Design review of a minibinder against a Sphingomonas amidase

A helix-borne tryptophan was the most distinctive residue of this site on the target, an N-acetylmuramoyl-L-alanine amidase from Sphingomonas. Every structure and effect on binding described here came from computation, not from experiment.

Target sequence: MTTPLAPWRAAARAPITRSISSIAVHCTATPAGRAVSAEQIRGWHLAKGWKDIGYHFVVGLDGTIEIGRPKAQPGAHVEGFNAHSIGVVYVGGTDAAGKPVDTRTPAQKAAMLDLLAELKGAHPAAVIKGHRDYSPDRNRDGQITPNEWLKACPCFDALTEYARVGRPA

Starting minibinder, 70 residues: QRRSERYMKLMRLRVRAFLDKIQIGDEAAFVTPEERRRFEELIRKPLRDWTDEEIDFFNRLFRRAFDRFI

Predicted complex (target, then binder):
């Protein structure tokens, strides 16, 4: 008799037919230390007029991993790139004043590595990168843009931090 | 004016979503203490009784809270 996988681990491993070229890392842009559930995020996205939560996985403050939109479906988390990406969000990303900051708890950091390793195993061609890393031709003229959070999310350098996930030690 | 059932369902979702943001301490939608006071008075009555101006006021708060990110 085998021990059943946690539901999120089974979902991360599940084979799907759409090809995956990236795994996008996001934050909820919510204050440090404030709990947010996948059900709440789904409600927020429904209130924006969407038909489901836009992310595939949600990493809570205590490292709990919740399943969002089924991985087989395109998400709604990076405009222009949803068809071939998986969206992972951690709860947090601002201080009490709403300023962008890396608010990841130790439990979140551990859970994100575990989740990203599973996803990279299931999708070995995928590049793990932050939401801000999807704008490679950003204007460098120094002007402030209305999309300040596209420059900040997920409020740490995910591309560098996760560059070796899924590689042999 | 009375709103369609579909629009009122969306408005209930918006109010719930906004209240969830407030509950977690994300109050950036309020620019002034008066906006907070107006909102607190507004939610004491049923959504069906909100005037068009009250709906417009709430939608401005909602856009501030949710236009920022996914």
């Amino acid at each position: 008799m085998t021990t059943p996988l946690a539901p999120w681990r089974a979902a991360a491993r599940a084979p799907i037919t759409r090809s995956i070229s990236s795994i996008a890392v996001h934050c909820t842009a919510t204050p440090a230390g404030r709990a947010v559930s996948a059900e709440q995020i789904r409600g927020w996205h429904l209130a924006k007029g969407w038909k489901d939560i836009g992310y595939h996985f949600v990493v809570g403050l205590d490292g709990t991993i919740e399943i969002g939109r089924p991985k087989a479906q395109p998400g709604a988390h990076v405009e222009g790139f949803n068809a071939h990406s998986i969206g992972v969000v951690y709860v947090g990303g601002t201080d009490a004043a709403g300023k962008p900051v890396d608010t990841r708890t130790p439990a979140q950091k551990a859970a994100m590595l575990d989740l990203l390793a599973e996803l990279k195993g299931a999708h070995p061609a995928a590049v793990i990168k932050g939401h801000r890393d999807y704008s490679p031709d950003r204007n460098r003229d120094g002007q402030i843009t209305p999309n300040e959070w596209l420059k900040a999310c997920p409020c740490f350098d995910a591309l560098t931090e996760y560059a070796r996930v899924g590689r042999p030690a | 004016q009375r709103r369609s059932e579909r629009y009122m369902k969306l408005m209930r979702l918006r109010v719930r979503a906004f209240l969830d943001k407030i509950q977690i301490g994300d109050e950036a939608a309020f620019v002034t203490p008066e906006e907070r006071r107006r909102f607190e008075e507004l939610i004491r009555k049923p959504l069906r009784d909100w005037t068009d101006e009250e709906i417009d006021f709430f939608n401005r708060l909602f856009r501030r809270a949710f236009d920022r990110f996914i």

At the start, the binder's first and third helices met that tryptophan, Trp44, and nearby target Ala47, while its C-terminal tail reached target Tyr55 and His77. Each design was made from, and compared with, the best binder up to that point, called the baseline. All changes were to the binder.

1. The first design combined p.Leu10Phe and p.Ile70Ser. Leu10 had rested on target Ala47, while Ile70 had touched target Tyr55 and His77 and hydrogen-bonded to Tyr55 through its backbone. There was reason to expect much weaker binding, and the pair was dropped. The binder could not be placed reliably. Either extra bulk at position 10 or lost hydrophobic surface at position 70 could have been responsible.

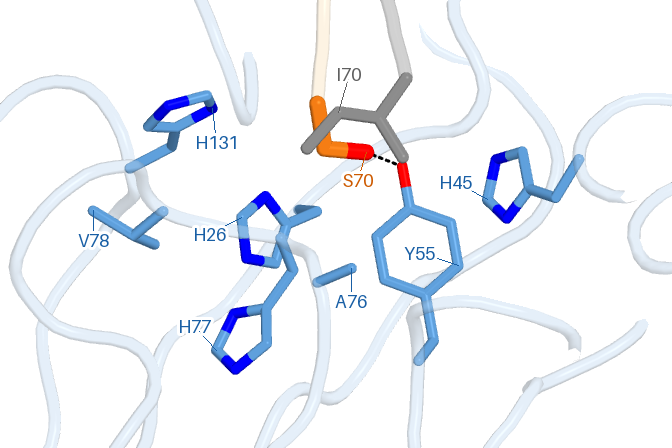
The p.Ile70Ser change, with the old side chain gray, the new one orange, and target residues including Tyr55, His77 and His131 blue. The close-ups each come from a single predicted structure, whose polar contacts are dashed; the text goes by what most predictions agree on, which may be fewer bonds.

2. The p.Leu13Phe change enlarged a leucine that had lain against target Leu46 and Ala47. Relative to the baseline, it made a far poorer predicted binder, with no dependable position on the target. A rigid aromatic ring probably did not fit where the two helices came close.

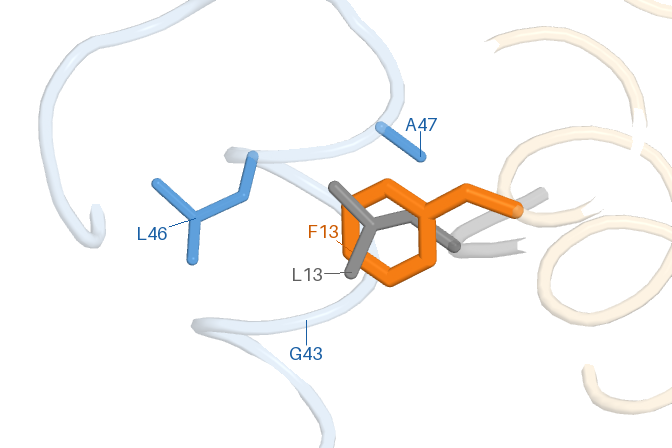
The p.Leu13Phe change beside target Gly43, Leu46 and Ala47.

3. In the third helix, p.Phe62Leu removed a ring that had touched target Ala47. The change hurt predicted binding. Leu62 made no lasting contact, and although binder Phe66 gained target Lys48, the binder's Leu10, Phe69 and Ile70 lost contacts with target Ala47, Lys48 and His77, respectively. Leucine may have been too short to support this edge of the interface.

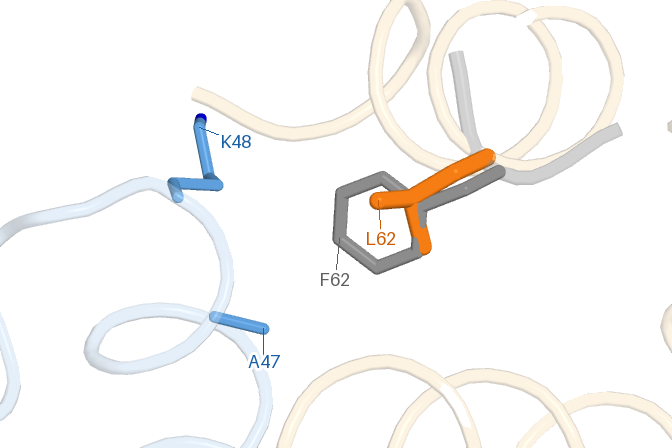
The p.Phe62Leu change with target Ala47 and Lys48.

4. The p.Ile24Glu change replaced a side chain that had nestled against target Thr30 and Trp44, at a position whose backbone hydrogen-bonded to target Arg34. The thing to know was that it greatly weakened the modelled interaction. No reliable complex emerged, plausibly because a carboxylate would have had to shed water to occupy a spot suited to hydrocarbon.

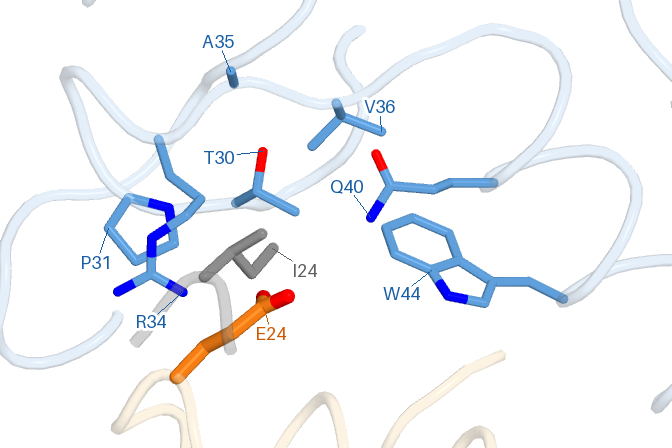
The p.Ile24Glu change among target Thr30, Arg34, Val36 and Trp44.

5. This design paired p.Arg14Trp with p.Ile24Ser. Arg14 had leaned on target Ala47 and hydrogen-bonded to its backbone, and Ile24 had covered target Thr30 and Trp44. In the prediction, the pair seemed to hurt badly, leaving the binder's placement uncertain. Losing arginine's long hydrogen-bond donor, isoleucine's nonpolar bulk, or both could have explained it.

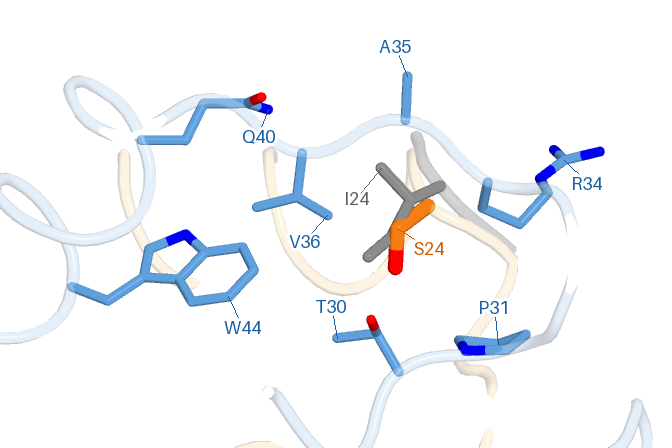
The p.Ile24Ser change, laid onto the earlier design's pose, near target Thr30, Arg34 and Trp44.

6. Next, p.Lys21Phe and p.Ile70Phe introduced aromatic rings where Lys21 had lain along target Trp44 and Ile70 had met target Tyr55 and His77. Weaker binding was to be expected from the pair. The modelled arrangement was too uncertain to show what either ring touched, so the contacts offered no explanation.

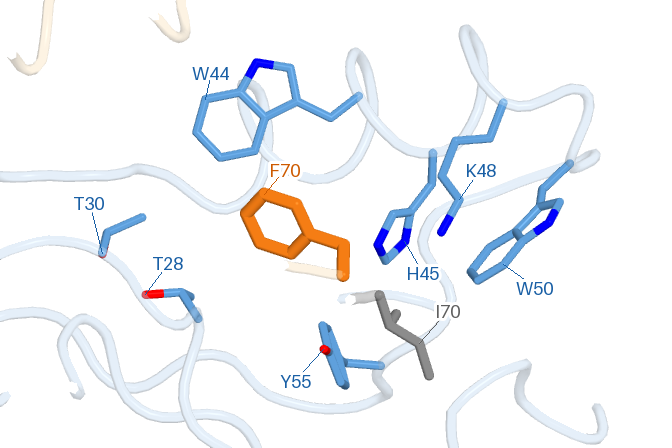
The p.Ile70Phe change with target Trp44, His45, Trp50 and Tyr55.

7. The changes p.Ile24Ser and p.Asp26Ile came together at the end of the first helix, where Ile24 had touched target Thr30 and Trp44, and Asp26 target Pro31. They made a poorer predicted binder than the baseline. Ser24 kept the backbone hydrogen bond to target Arg34 but lost the packing, while Ile26 lay against target Thr30 and Pro31. Binder Leu10 and Ile70 also lost contacts. Hydrophobic surface at position 26 apparently did not fully replace that at position 24.

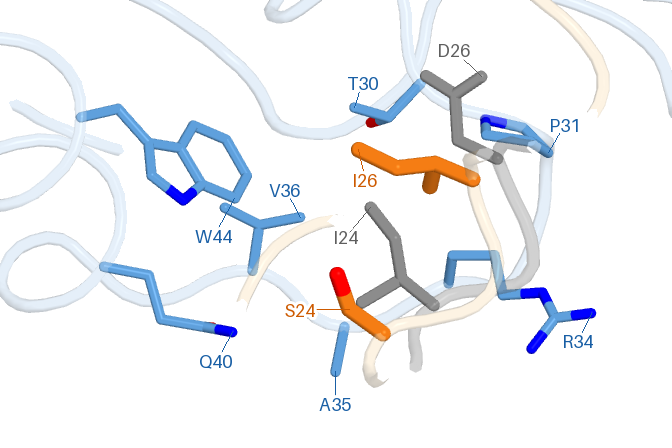
The p.Ile24Ser and p.Asp26Ile changes with target Thr30, Pro31, Arg34 and Trp44.

8. The p.Ala17Phe and p.Gly25Val changes enlarged two small residues. Ala17 had sat against target Trp44, and Gly25 had grazed target Pro31 and Arg34. Together they severely hurt computed binding, and no clear docking arrangement remained. Phenylalanine may have crowded the tryptophan, or valine may have strained a turn that relied on glycine's flexibility.

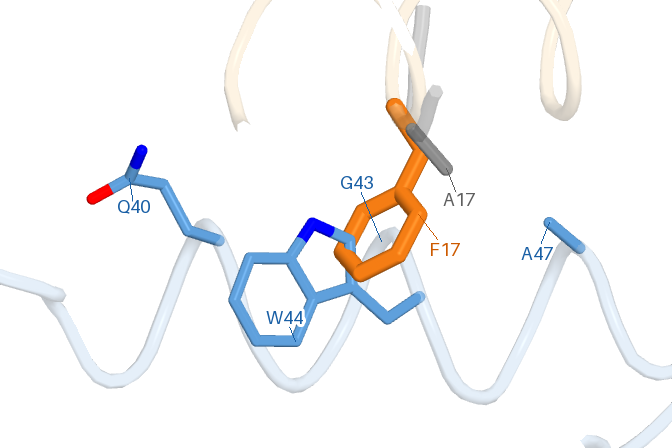
The p.Ala17Phe change, laid onto the earlier design's pose, with target Gln40, Gly43, Trp44 and Ala47.

9. In the tail, p.Phe69Glu accompanied p.Ile70Pro. The backbones of Phe69 and Ile70 had hydrogen-bonded to target Lys48 and Tyr55, respectively, with Ile70 also resting on Tyr55 and His77. The key point was that the pair strengthened the predicted interaction, and it became the baseline. Glu69 hydrogen-bonded to target His45 and Tyr55. Pro70 lay against target Tyr55, His77 and His131 and took over the backbone bond to Lys48. A carboxylate plausibly suited these polar side chains and proline may have steadied the tail, but their contributions were not separated.

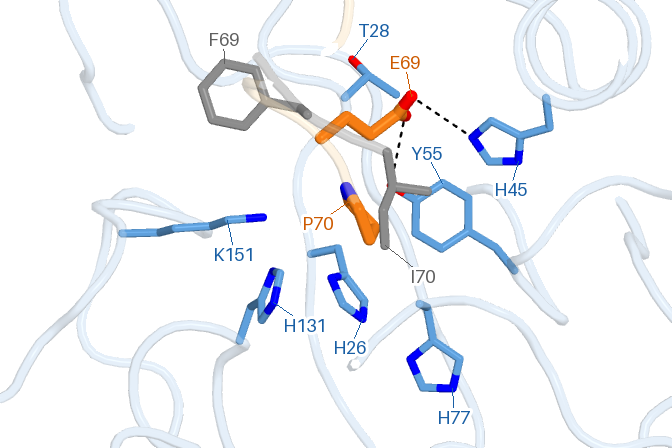
The p.Ile70Pro and p.Phe69Glu changes among target His45, Tyr55, His77 and His131.

10. The p.Ile55Leu change altered a third-helix residue with no persistent target contact. It seemed to do essentially nothing to predicted binding and was not kept. Leu55 likewise stayed off the target, which probably explained why a similar side chain was tolerated, although binder Ile24 lost its backbone bond to target Arg34.

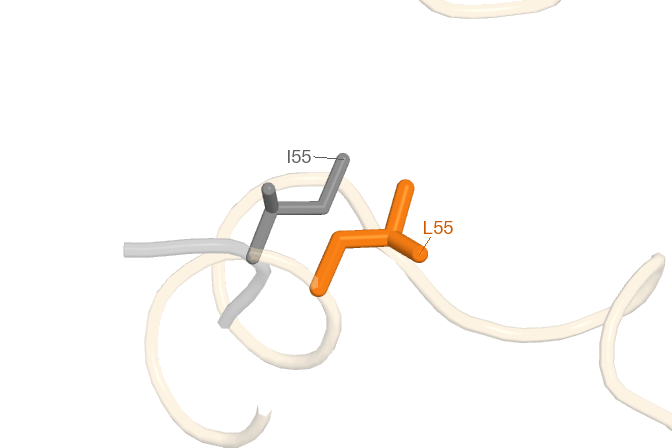
The p.Ile55Leu change, with no target residue near enough to draw.

11. Here p.Ile24Ser was made alone, shortening the side chain that had met target Thr30 and Trp44. There was reason to expect far weaker binding. The binder had no trustworthy placement, and this time the loss belonged to serine itself, probably too small and polar to cover that surface.

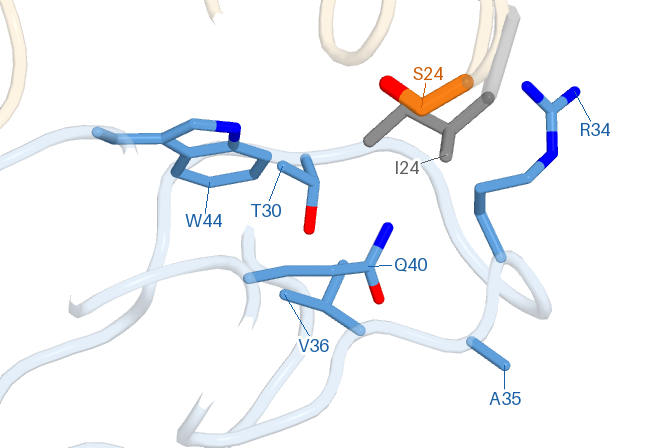
The p.Ile24Ser change beside target Thr30, Arg34, Val36 and Trp44.

12. The p.Arg14Glu change reversed the charge of the residue that had hydrogen-bonded to the backbone of target Ala47. Against the baseline, it gave a much poorer predicted binder, without a well-defined complex. Glutamate could not ordinarily donate a hydrogen bond to a backbone carbonyl, and its charge may have been unwelcome at the end of the target helix.

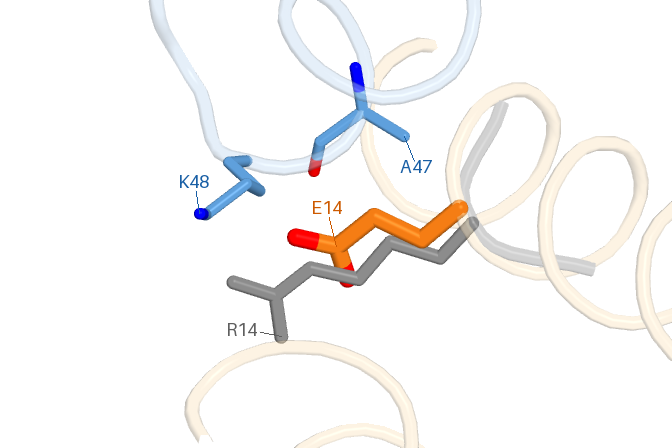
The p.Arg14Glu change, laid onto the earlier design's pose, beside target Ala47 and Lys48.

13. With p.Ile24Ala, a methyl group replaced the side chain that had pressed on target Thr30 and Trp44. The change sharply hurt predicted binding, and the binder found no convincing position. Because alanine was also nonpolar, the result suggested that this spot needed isoleucine's size as well as its hydrophobicity, consistent with the serine and glutamate variants.

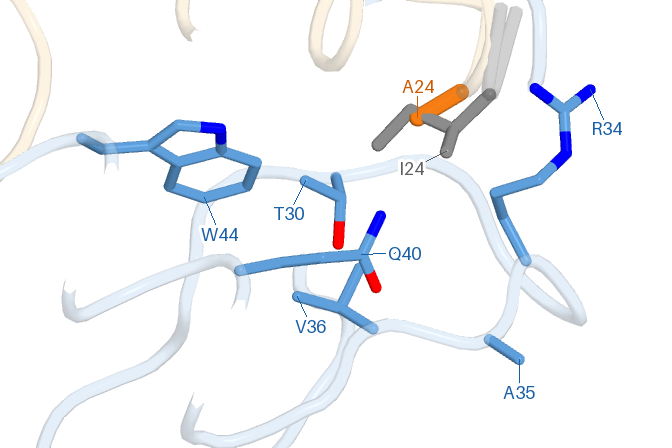
The p.Ile24Ala change near target Thr30, Arg34, Gln40 and Trp44.

14. This design joined p.Ala17Glu to p.Arg68Lys. Ala17 had faced target Trp44, and Arg68 had hydrogen-bonded to the backbone of target Gly98. What mattered was that the pair greatly weakened the computed interaction. No new contacts could be trusted. As with phenylalanine, a larger residue at position 17 may have lacked room, though neither substitution was tested alone.

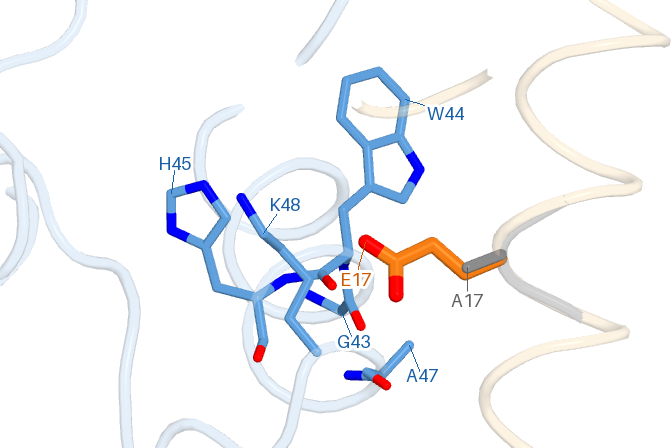
The p.Ala17Glu change, laid onto the earlier design's pose, near target Gly43, Trp44 and Ala47.

15. The p.Leu10Ser and p.Phe66Leu changes trimmed side chains that had touched target Ala47 and Trp44, respectively. They seemed to hurt predicted binding heavily, and the complex was left unresolved. Reduced nonpolar cover over the target helix was a likely cause, but could not be assigned to either position.

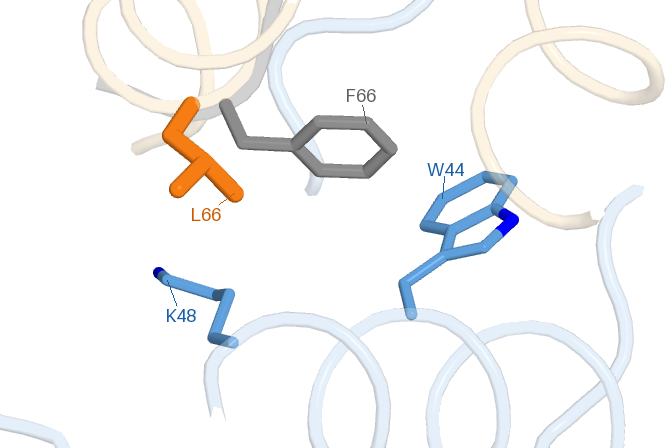
The p.Phe66Leu change, laid onto the earlier design's pose, with target Trp44 and Lys48.

16. Next came p.Glu27Pro and p.Pro70Ile. Glu27 had made no stable target contact, whereas Pro70 had touched target Tyr55, His77 and His131 and hydrogen-bonded through its backbone to target Lys48. There was reason to expect stronger binding, and both changes entered the baseline. Pro27 settled against target Ala97 and Gly98. Ile70 met target Ala29 and formed a backbone-to-backbone hydrogen bond with target Ala152. Binder Glu69 exchanged its bonds to target His45 and Tyr55 for a salt bridge with target Lys151. The gain may have come from a stiffer loop with new contacts, the relocated tail, or both.

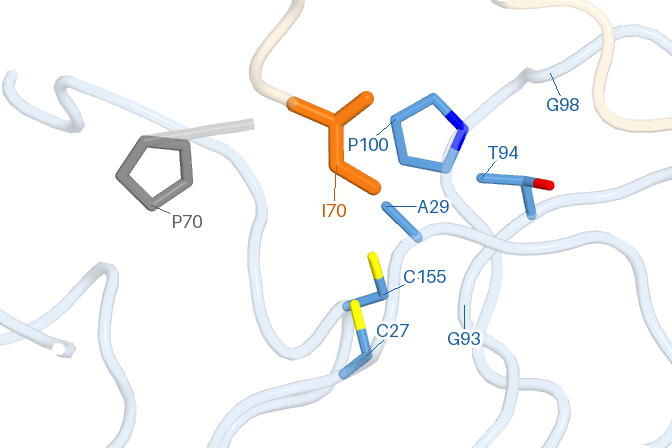
The p.Pro70Ile change, with the old binder laid onto the new pose, near target Cys27, Ala29, Gly98 and Cys155.

17. The p.Asp26Val change replaced a loop residue that had only brushed target Ala29, Thr30 and Pro31. Relative to the baseline, it made a far poorer binder in the model. Val26 skimmed the same residues, but the binder's tail lost its links to target Lys151, Ala29 and Ala152. Binder Glu69 instead hydrogen-bonded to target His26 and His131, and binder Asp20 to target Gln40. The cost may have lain in the rearranged tail, since local contacts did not explain it.

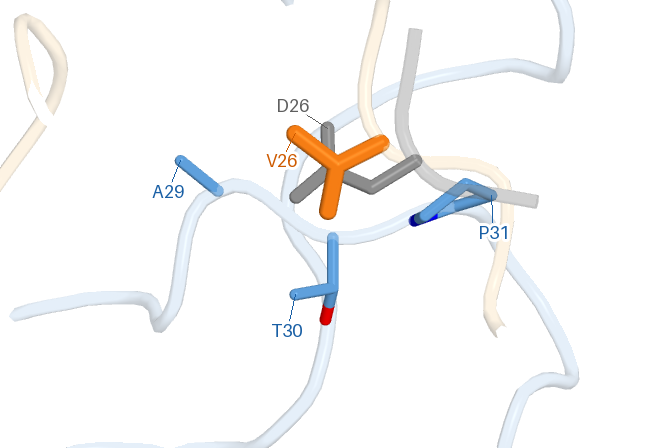
The p.Asp26Val change beside target Ala29, Thr30 and Pro31.

18. The p.Gln23Glu change put a negative charge on a first-helix residue that had made glancing contact with target Arg34. It helped predicted binding and was kept. Glu23 had no consistent target partner, and binder Pro27 lost its contact with target Gly98. Longer-range attraction to Arg34 was conceivable, but the contacts did not account for the gain.

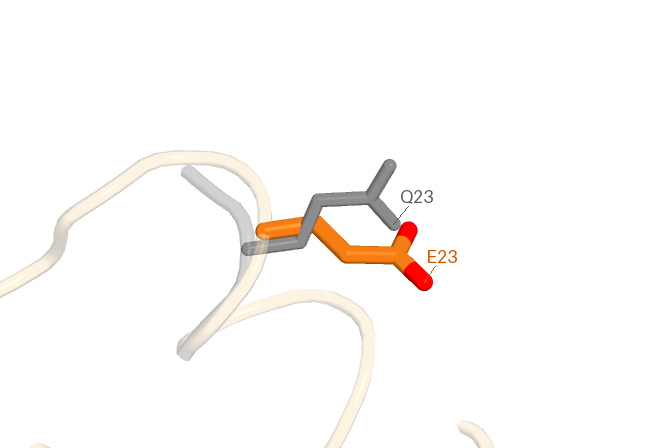
The p.Gln23Glu change, with no target residue close enough to show.

Design 18 was the best overall, with a confidently modelled interface and far better predicted binding than the start. It carried p.Gln23Glu, p.Glu27Pro and p.Phe69Glu. Binder position 70 had returned to isoleucine, whose backbone now paired with that of target Cys153.

Final sequence: QRRSERYMKLMRLRVRAFLDKIEIGDPAAFVTPEERRRFEELIRKPLRDWTDEEIDFFNRLFRRAFDREI

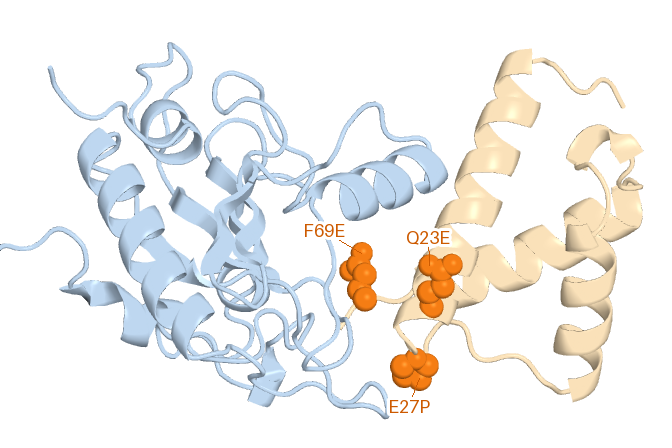
The whole final complex, with the target pale blue, the binder pale orange and side chains differing from the start as orange spheres.

The predictions favored a binder that fitted closely around target Trp44 and Ala47. The clearest need was a substantial hydrophobic side chain at binder position 24, where isoleucine covered target Thr30 and Trp44. Single changes also supported binder Leu13, the hydrogen-bond donor Arg14 and the aromatic Phe62, all at target Ala47. The binder's Leu10, small Ala17, Lys21 and Phe66 completed this face, though they were changed only in pairs, and its Asp20, which hydrogen-bonded to target Trp44, was never varied.

Around that core, the predictions favored binder Glu23, Pro27 against target Ala96 and Ala97, and a tail offering an acid at position 69 to target Lys151 and a nonpolar residue at position 70 to target Ala29. Of these, only Glu23 was tested alone. They disfavored shrinking or charging binder Ile24, a ring at position 13, an acid at 14, leucine at 62, valine in place of Asp26 and, less certainly, added bulk at 17.